DNA Polymerase III Subunit Tau: A Minibinder, One Change at a Time

The target is DNA polymerase III subunit tau, from bacteria.

Target sequence: MQKLLYNRRAGAVLSGLAAGGRFPHALLLEGPAGCGKKTAAALIAQERLCTGAPRPCGVCSGCIKVEKGVHPDVRFYTVPEGKKEFPVELARDIRQDAYIAPNEGACKVYIVDQAHTMNASAQNALLKIIEEPPAGVYFILLCENRAQMLPTILSRVVSVELETPSPDECAAALASLEPDVPEEQRRAAAAGAAGNIGQARALLKTAKPSKAAADARLLREALVFGDRYTALRILAAYDKDRAALGQTLALLREGFAQVALGRETDARFSNRVSPGQAVAAAQIVQTARLRAERNTGVPLLCACMVEQIKSTLG

Starting binder sequence: QNESERKEYYKILKYLRDKLAKQKKLDEDEKEELREFIKALKKSDDSDDRFFRQILKMFEELLQ

Every structure here is computed, and so is every verdict on whether a change strengthens, weakens or preserves binding; nothing is measured.

1. Would the Y9F variant hurt the binder's grip on the target?

Result: Yes, it is predicted to weaken binding, and by a large margin. Residue 9 sits in the binder's first helix. In the parent sequence, here the starting design, Tyr9 lies against the target's Arg228 and Leu232 and hydrogen-bonds to the target's Glu307. Phe9 keeps the aromatic ring but has no hydroxyl, so its side chain cannot make that hydrogen bond. This probably contributes to the drop, though the model finds no trustworthy placement for the candidate, and its new contacts cannot be read. The parent sequence stays as it is.

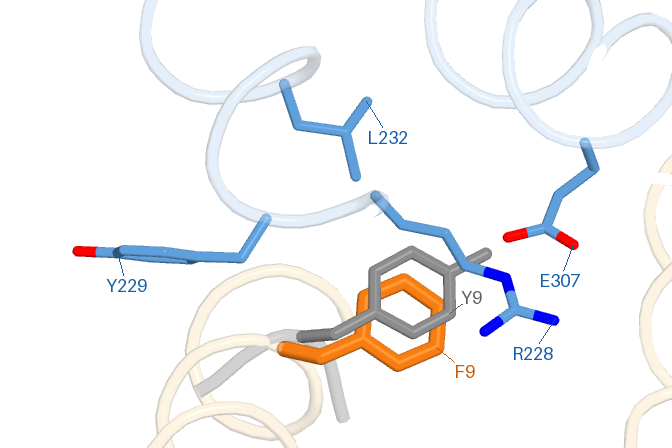
Close-up of Y9F, with the old side chain in gray, the new one in orange and the target's Arg228, Tyr229, Leu232 and Glu307 in blue. Each close-up shows one of several predicted models, with close polar atoms joined by dashes; the description keeps to bonds found in a majority of the models.

2. If you can, please tell me: with the F37Y variant, does the binder become less sticky toward the target?

Result: Yes, much less sticky, according to the prediction. Phe37, in the binder's second helix, rests on the target's Leu300, Ala303 and Cys304, a largely greasy surface. Tyr37 brings a polar hydroxyl to this region, which may be poorly tolerated. Again the model settles on no reliable pose, so that reading stays tentative. The change is not carried forward.

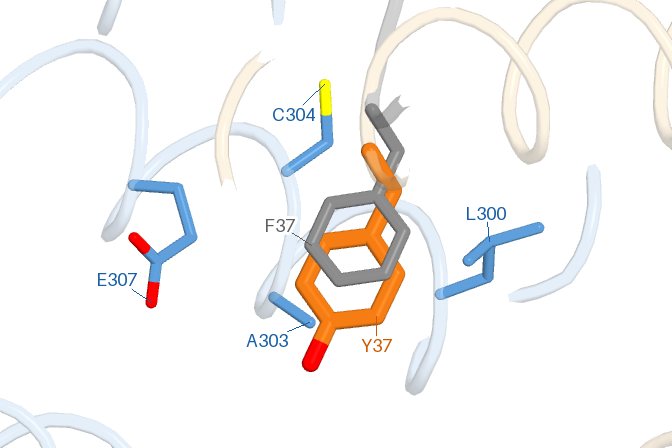
Close-up of F37Y, with the target's Leu300, Ala303, Cys304 and Glu307.

3. Relative to the parent sequence, would I12V be expected to raise or lower binding to the target?

Result: Raise it, most likely, and by a large margin. Ile12 faces the target from the first helix, touching Tyr229 and Leu232. Val12, one carbon smaller, stays greasy and keeps Tyr229 but gives up Leu232. A lost contact does not explain a large predicted gain, so the reason remains open. I12V joins the parent sequence.

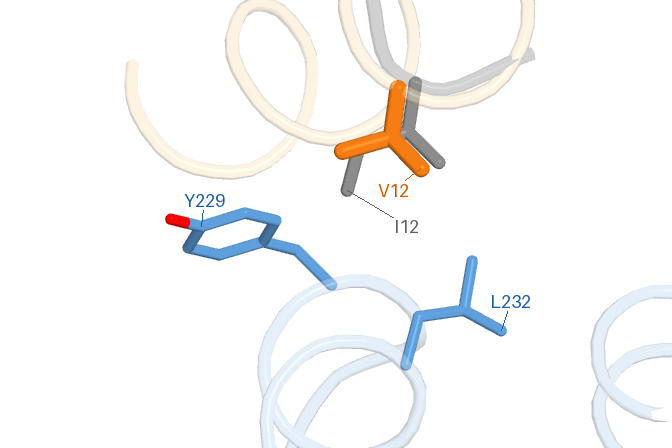
Close-up of I12V, with the target's Tyr229 and Leu232.

4. Is E33T likely to be harmful to binding?

Result: No, it is predicted to be beneficial, a plain gain. In the second helix, Glu33 forms a salt bridge with the target's Arg291 and lies against Thr296, Leu300, Leu301 and Cys304. Thr33 swaps the salt bridge for a hydrogen bond to Arg291 and keeps all of those neighbors except Leu301. Nearby, the binder's Glu32 loses its own salt bridge with Arg291, while Glu30 now packs against Thr296. One plausible reason is that the smaller, uncharged threonine suits the greasy neighbors better while still offering Arg291 a polar partner. E33T is carried forward.

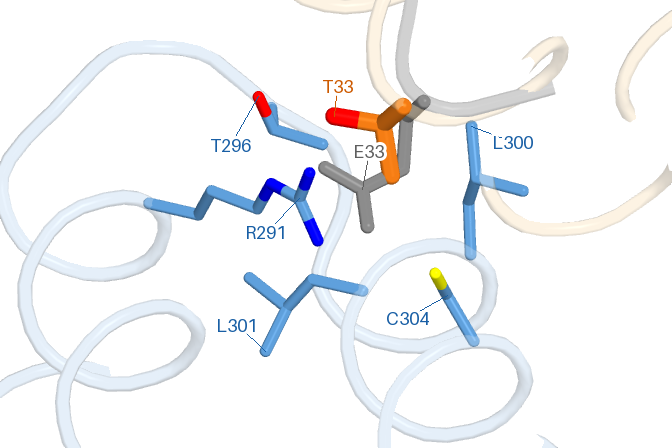
Close-up of E33T, with the target's Arg291, Thr296, Leu300, Leu301 and Cys304.

5. Is the K43H variant going to bind the target worse?

Result: No, about equally well, by prediction. Position 43 lies in the second helix, at the fringe of the interface. Lys43 only grazes the target's Ser311, and His43 does the same. With so little contact before or after, a change in side chain probably has little to act on. The parent sequence is kept.

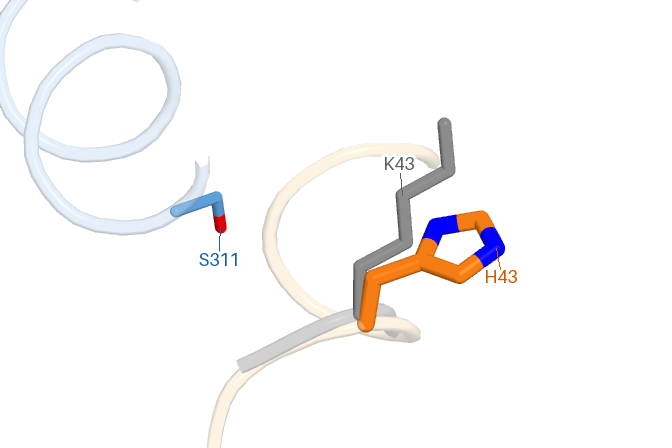
Close-up of K43H, with the target's Ser311.

6. Would the L41F + D46Y variant be a stronger or a weaker candidate for binding the target?

Result: Stronger, it seems, with a plain predicted gain. Leu41, in the second helix, packs against the target's Glu307, and Phe41 does so too. Asp46, in the loop that follows, has no steady contact, whereas Tyr46 packs against the target's Arg228. Elsewhere, the binder's Lys19 gains a salt bridge with the target's Asp239, and its Glu36 gains a salt bridge with Arg291 and a hydrogen bond to Gln308. The new aromatic contact with Arg228 may help, but the two changes arrive together, so neither can claim the credit. Both are carried forward.

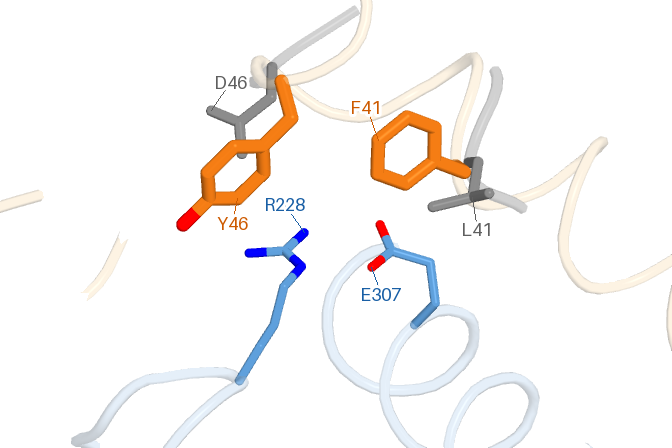
Close-up of L41F and D46Y, with the target's Arg228 and Glu307.

7. Would the F41H variant hurt the binder's grip on the target?

Result: Yes, it is predicted to weaken binding, by a plain margin. His41 still packs against the target's Glu307, as Phe41 does in the parent sequence. The losses appear elsewhere: Tyr9 no longer hydrogen-bonds to Glu307, and the salt bridges from Lys19 to Asp239 and from Glu36 to Arg291 disappear, though Phe37 gains contact with Leu300. Histidine is more polar than phenylalanine, which may make it a poorer fit here. The parent sequence keeps Phe41.

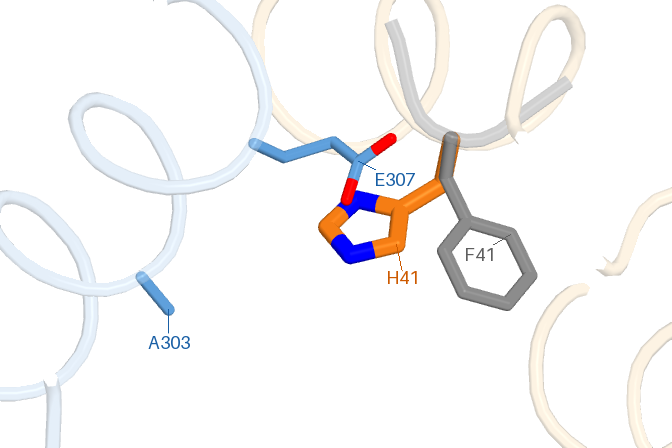
Close-up of F41H, with the target's Ala303 and Glu307.

8. With the L34E variant, does the binder become less sticky toward the target?

Result: Yes, less sticky, by a plain predicted margin. Leu34, in the second helix, packs against the target's Leu300, one greasy side chain on another. Glu34 makes only slight contact with that leucine. A charged group gains little from a greasy partner, which likely accounts for the loss. The change is dropped.

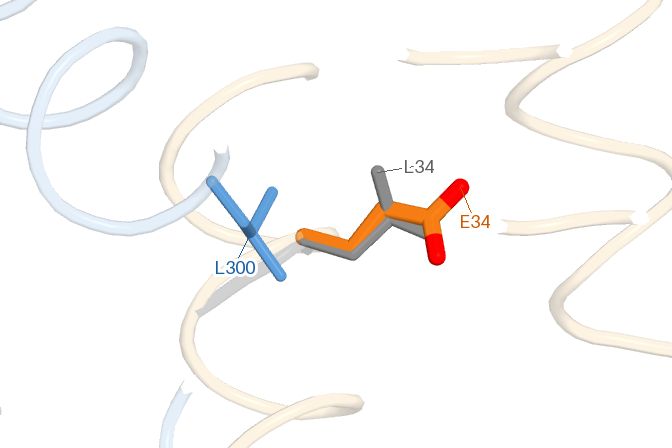
Close-up of L34E, with the target's Leu300.

9. Relative to the parent sequence, would L16V + D49N be expected to raise or lower binding to the target?

Result: Neither; the prediction leaves binding about unchanged. In the first helix, Leu16 lies against the target's Pro299 and Leu300, and the smaller Val16 holds both. Position 49 is in a loop and has no steady contact as either Asp or Asn. Val12 also picks up the target's Leu232, and Tyr15 picks up Pro299, yet these additions bring no predicted gain. Valine probably suffices because it is still greasy. The parent sequence stands.

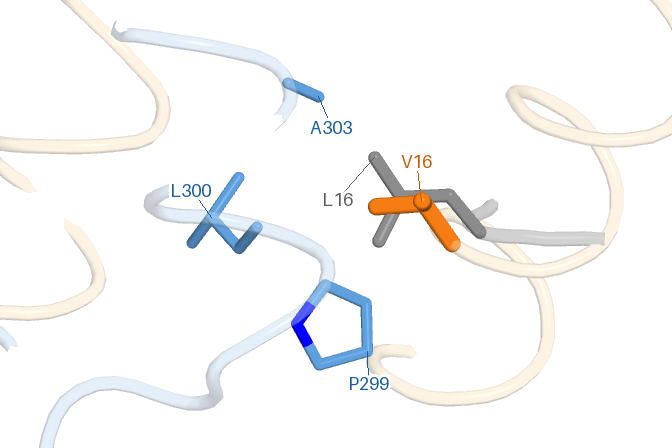
Close-up of L16V, with the target's Pro299, Leu300 and Ala303.

10. Is K19Q + E36D likely to be harmful to binding?

Result: No, it is likely neutral, by prediction. Lys19, in the first helix, forms a salt bridge with the target's Asp239; the uncharged Gln19 has no steady contact. Glu36, in the second helix, pairs with Arg291 and hydrogen-bonds to Gln308. The shorter Asp36 keeps the salt bridge but loses the hydrogen bond. The surviving charge pair with Arg291 may be enough, although testing the changes together could hide small opposing effects. Neither is adopted.

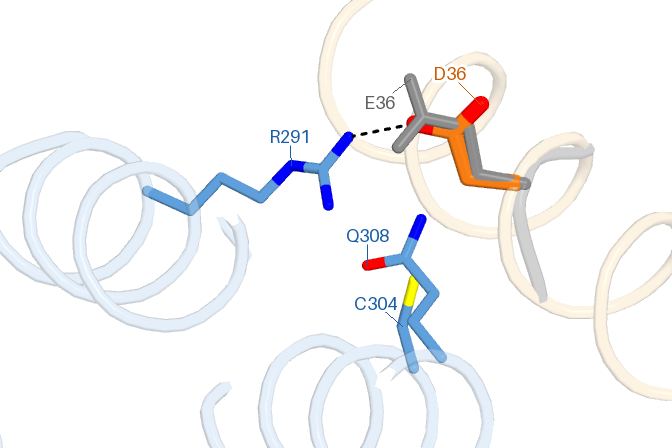
Close-up of E36D, with the target's Arg291, Cys304 and Gln308.

11. Is the L56I variant going to bind the target worse?

Result: No, about equally well, as modelled. Residue 56 is in the third helix and has no steady contact with the target as either Leu or Ile. The two side chains are also alike in size and greasiness, so a flat outcome is unsurprising. The salt bridge between the binder's Lys19 and the target's Asp239 is missing from this model, without any clear predicted cost. The parent sequence stays as it is.

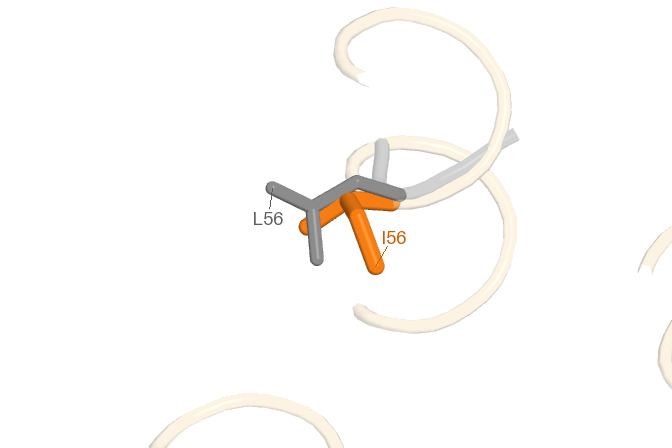
Close-up of L56I, with no target residue close enough to be drawn.

12. Would the L16V + D45K variant be a stronger or a weaker candidate for binding the target?

Result: Neither; it is predicted to be equivalent. Val16 again keeps the target's Pro299 and Leu300. Lys45, in the loop after the second helix, comes only marginally near Arg228, where Asp45 has no steady contact. Two positive charges have no reason to attract, so little help is expected from that approach. Val12 gains Leu232 and Tyr15 gains Pro299, while Lys19 loses its salt bridge with Asp239. The parent sequence is retained.

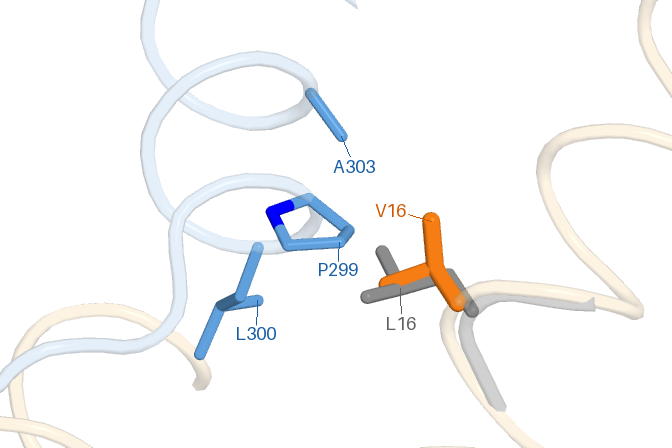
Close-up of L16V, with the old binder laid onto the new pose and the target's Pro299, Leu300 and Ala303.

13. Would the E5Q + E8D variant hurt the binder's grip on the target?

Result: No, binding is predicted to hold steady. Both positions are in the first helix. Glu5 lies against the target's Asp227, an awkward pairing of two negative charges; Gln5 removes the clash and forms a hydrogen bond to Asp227. Asp8 packs against Tyr229 just as Glu8 does. The relief at position 5 might be expected to help, but no gain shows, and the contacts do not say why. The parent sequence is unchanged.

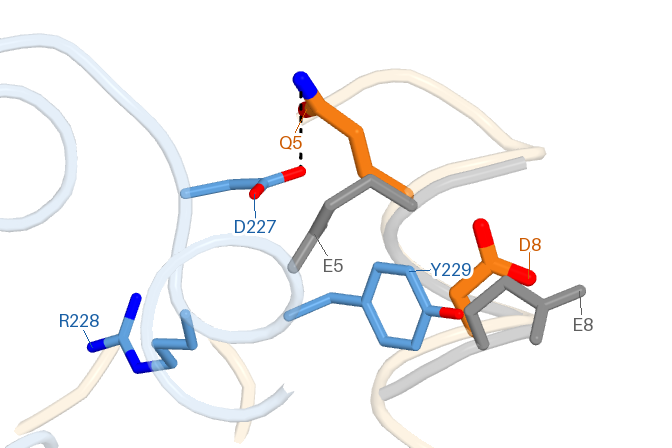
Close-up of E5Q and E8D, with the target's Asp227, Arg228 and Tyr229.

14. With D45K alone, does the binder become less sticky toward the target?

Result: No, equally sticky, by prediction. Neither Asp45 nor Lys45 makes steady contact with the target in this comparison. Reversing a charge probably matters little where nothing lies close enough to respond. This agrees with the flat outcome when D45K is paired with L16V. The change is not adopted.

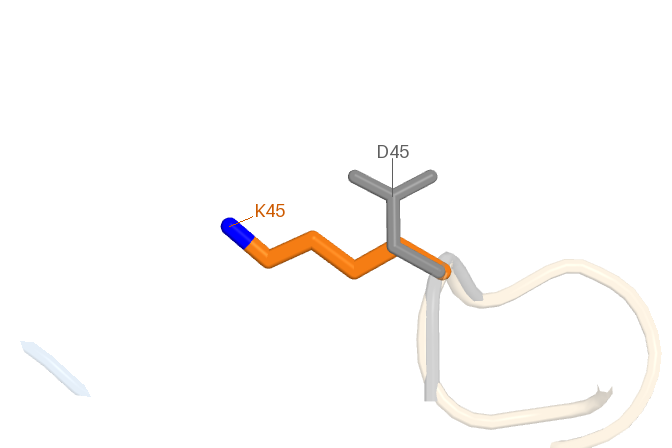
Close-up of D45K, with no target residue close enough to be drawn.

The overall best candidate carries I12V, E33T, L41F and D46Y, and is predicted to bind far better than the starting design.

Final binder sequence: QNESERKEYYKVLKYLRDKLAKQKKLDEDEKETLREFIKAFKKSDYSDDRFFRQILKMFEELLQ

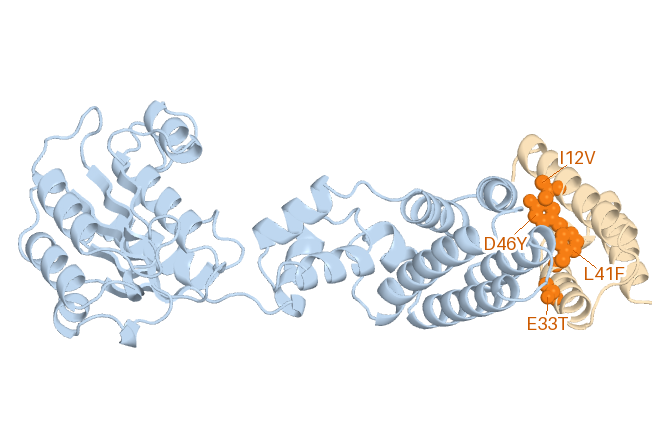
The whole final complex, with the target in pale blue, the binder in pale orange and the side chains that differ from the start as orange spheres.

What this target wants from a binder

The predictions favor two binder helices laid across a mostly greasy patch with charged and polar residues around it. At the patch, around the target's Leu300, Ala303 and Cys304, they favor Phe at position 37 and Leu at position 34; a hydroxyl at the first or a charge at the second is predicted to cost binding. Position 16 also needs a greasy side chain, and Leu and Val look interchangeable there.

Position 9 calls for Tyr, whose ring and hydroxyl both find partners. Position 12 favors Val over Ile, for reasons the contacts leave unclear. Position 33 favors Thr over Glu, so a full charge facing Arg291 is not essential at that spot. At position 41, Phe is favored over His; its advantage over Leu is less certain, because L41F is tested only alongside D46Y. Tyr46 reaches Arg228, but its share of that joint gain is equally unsettled.

Charged contacts at the rim appear more forgiving. Gln for Lys19 together with Asp for Glu36 costs nothing detectable, and neither does Gln for Glu5 together with Asp for Glu8. Positions 43, 45 and 56, with little or no contact, offer little leverage in the changes tried.

The computed advice, then, is to protect Tyr9, Leu34 and Phe37, keep polar groups away from the greasy patch unless they have a clear partner, and expect little from changes that never reach the target.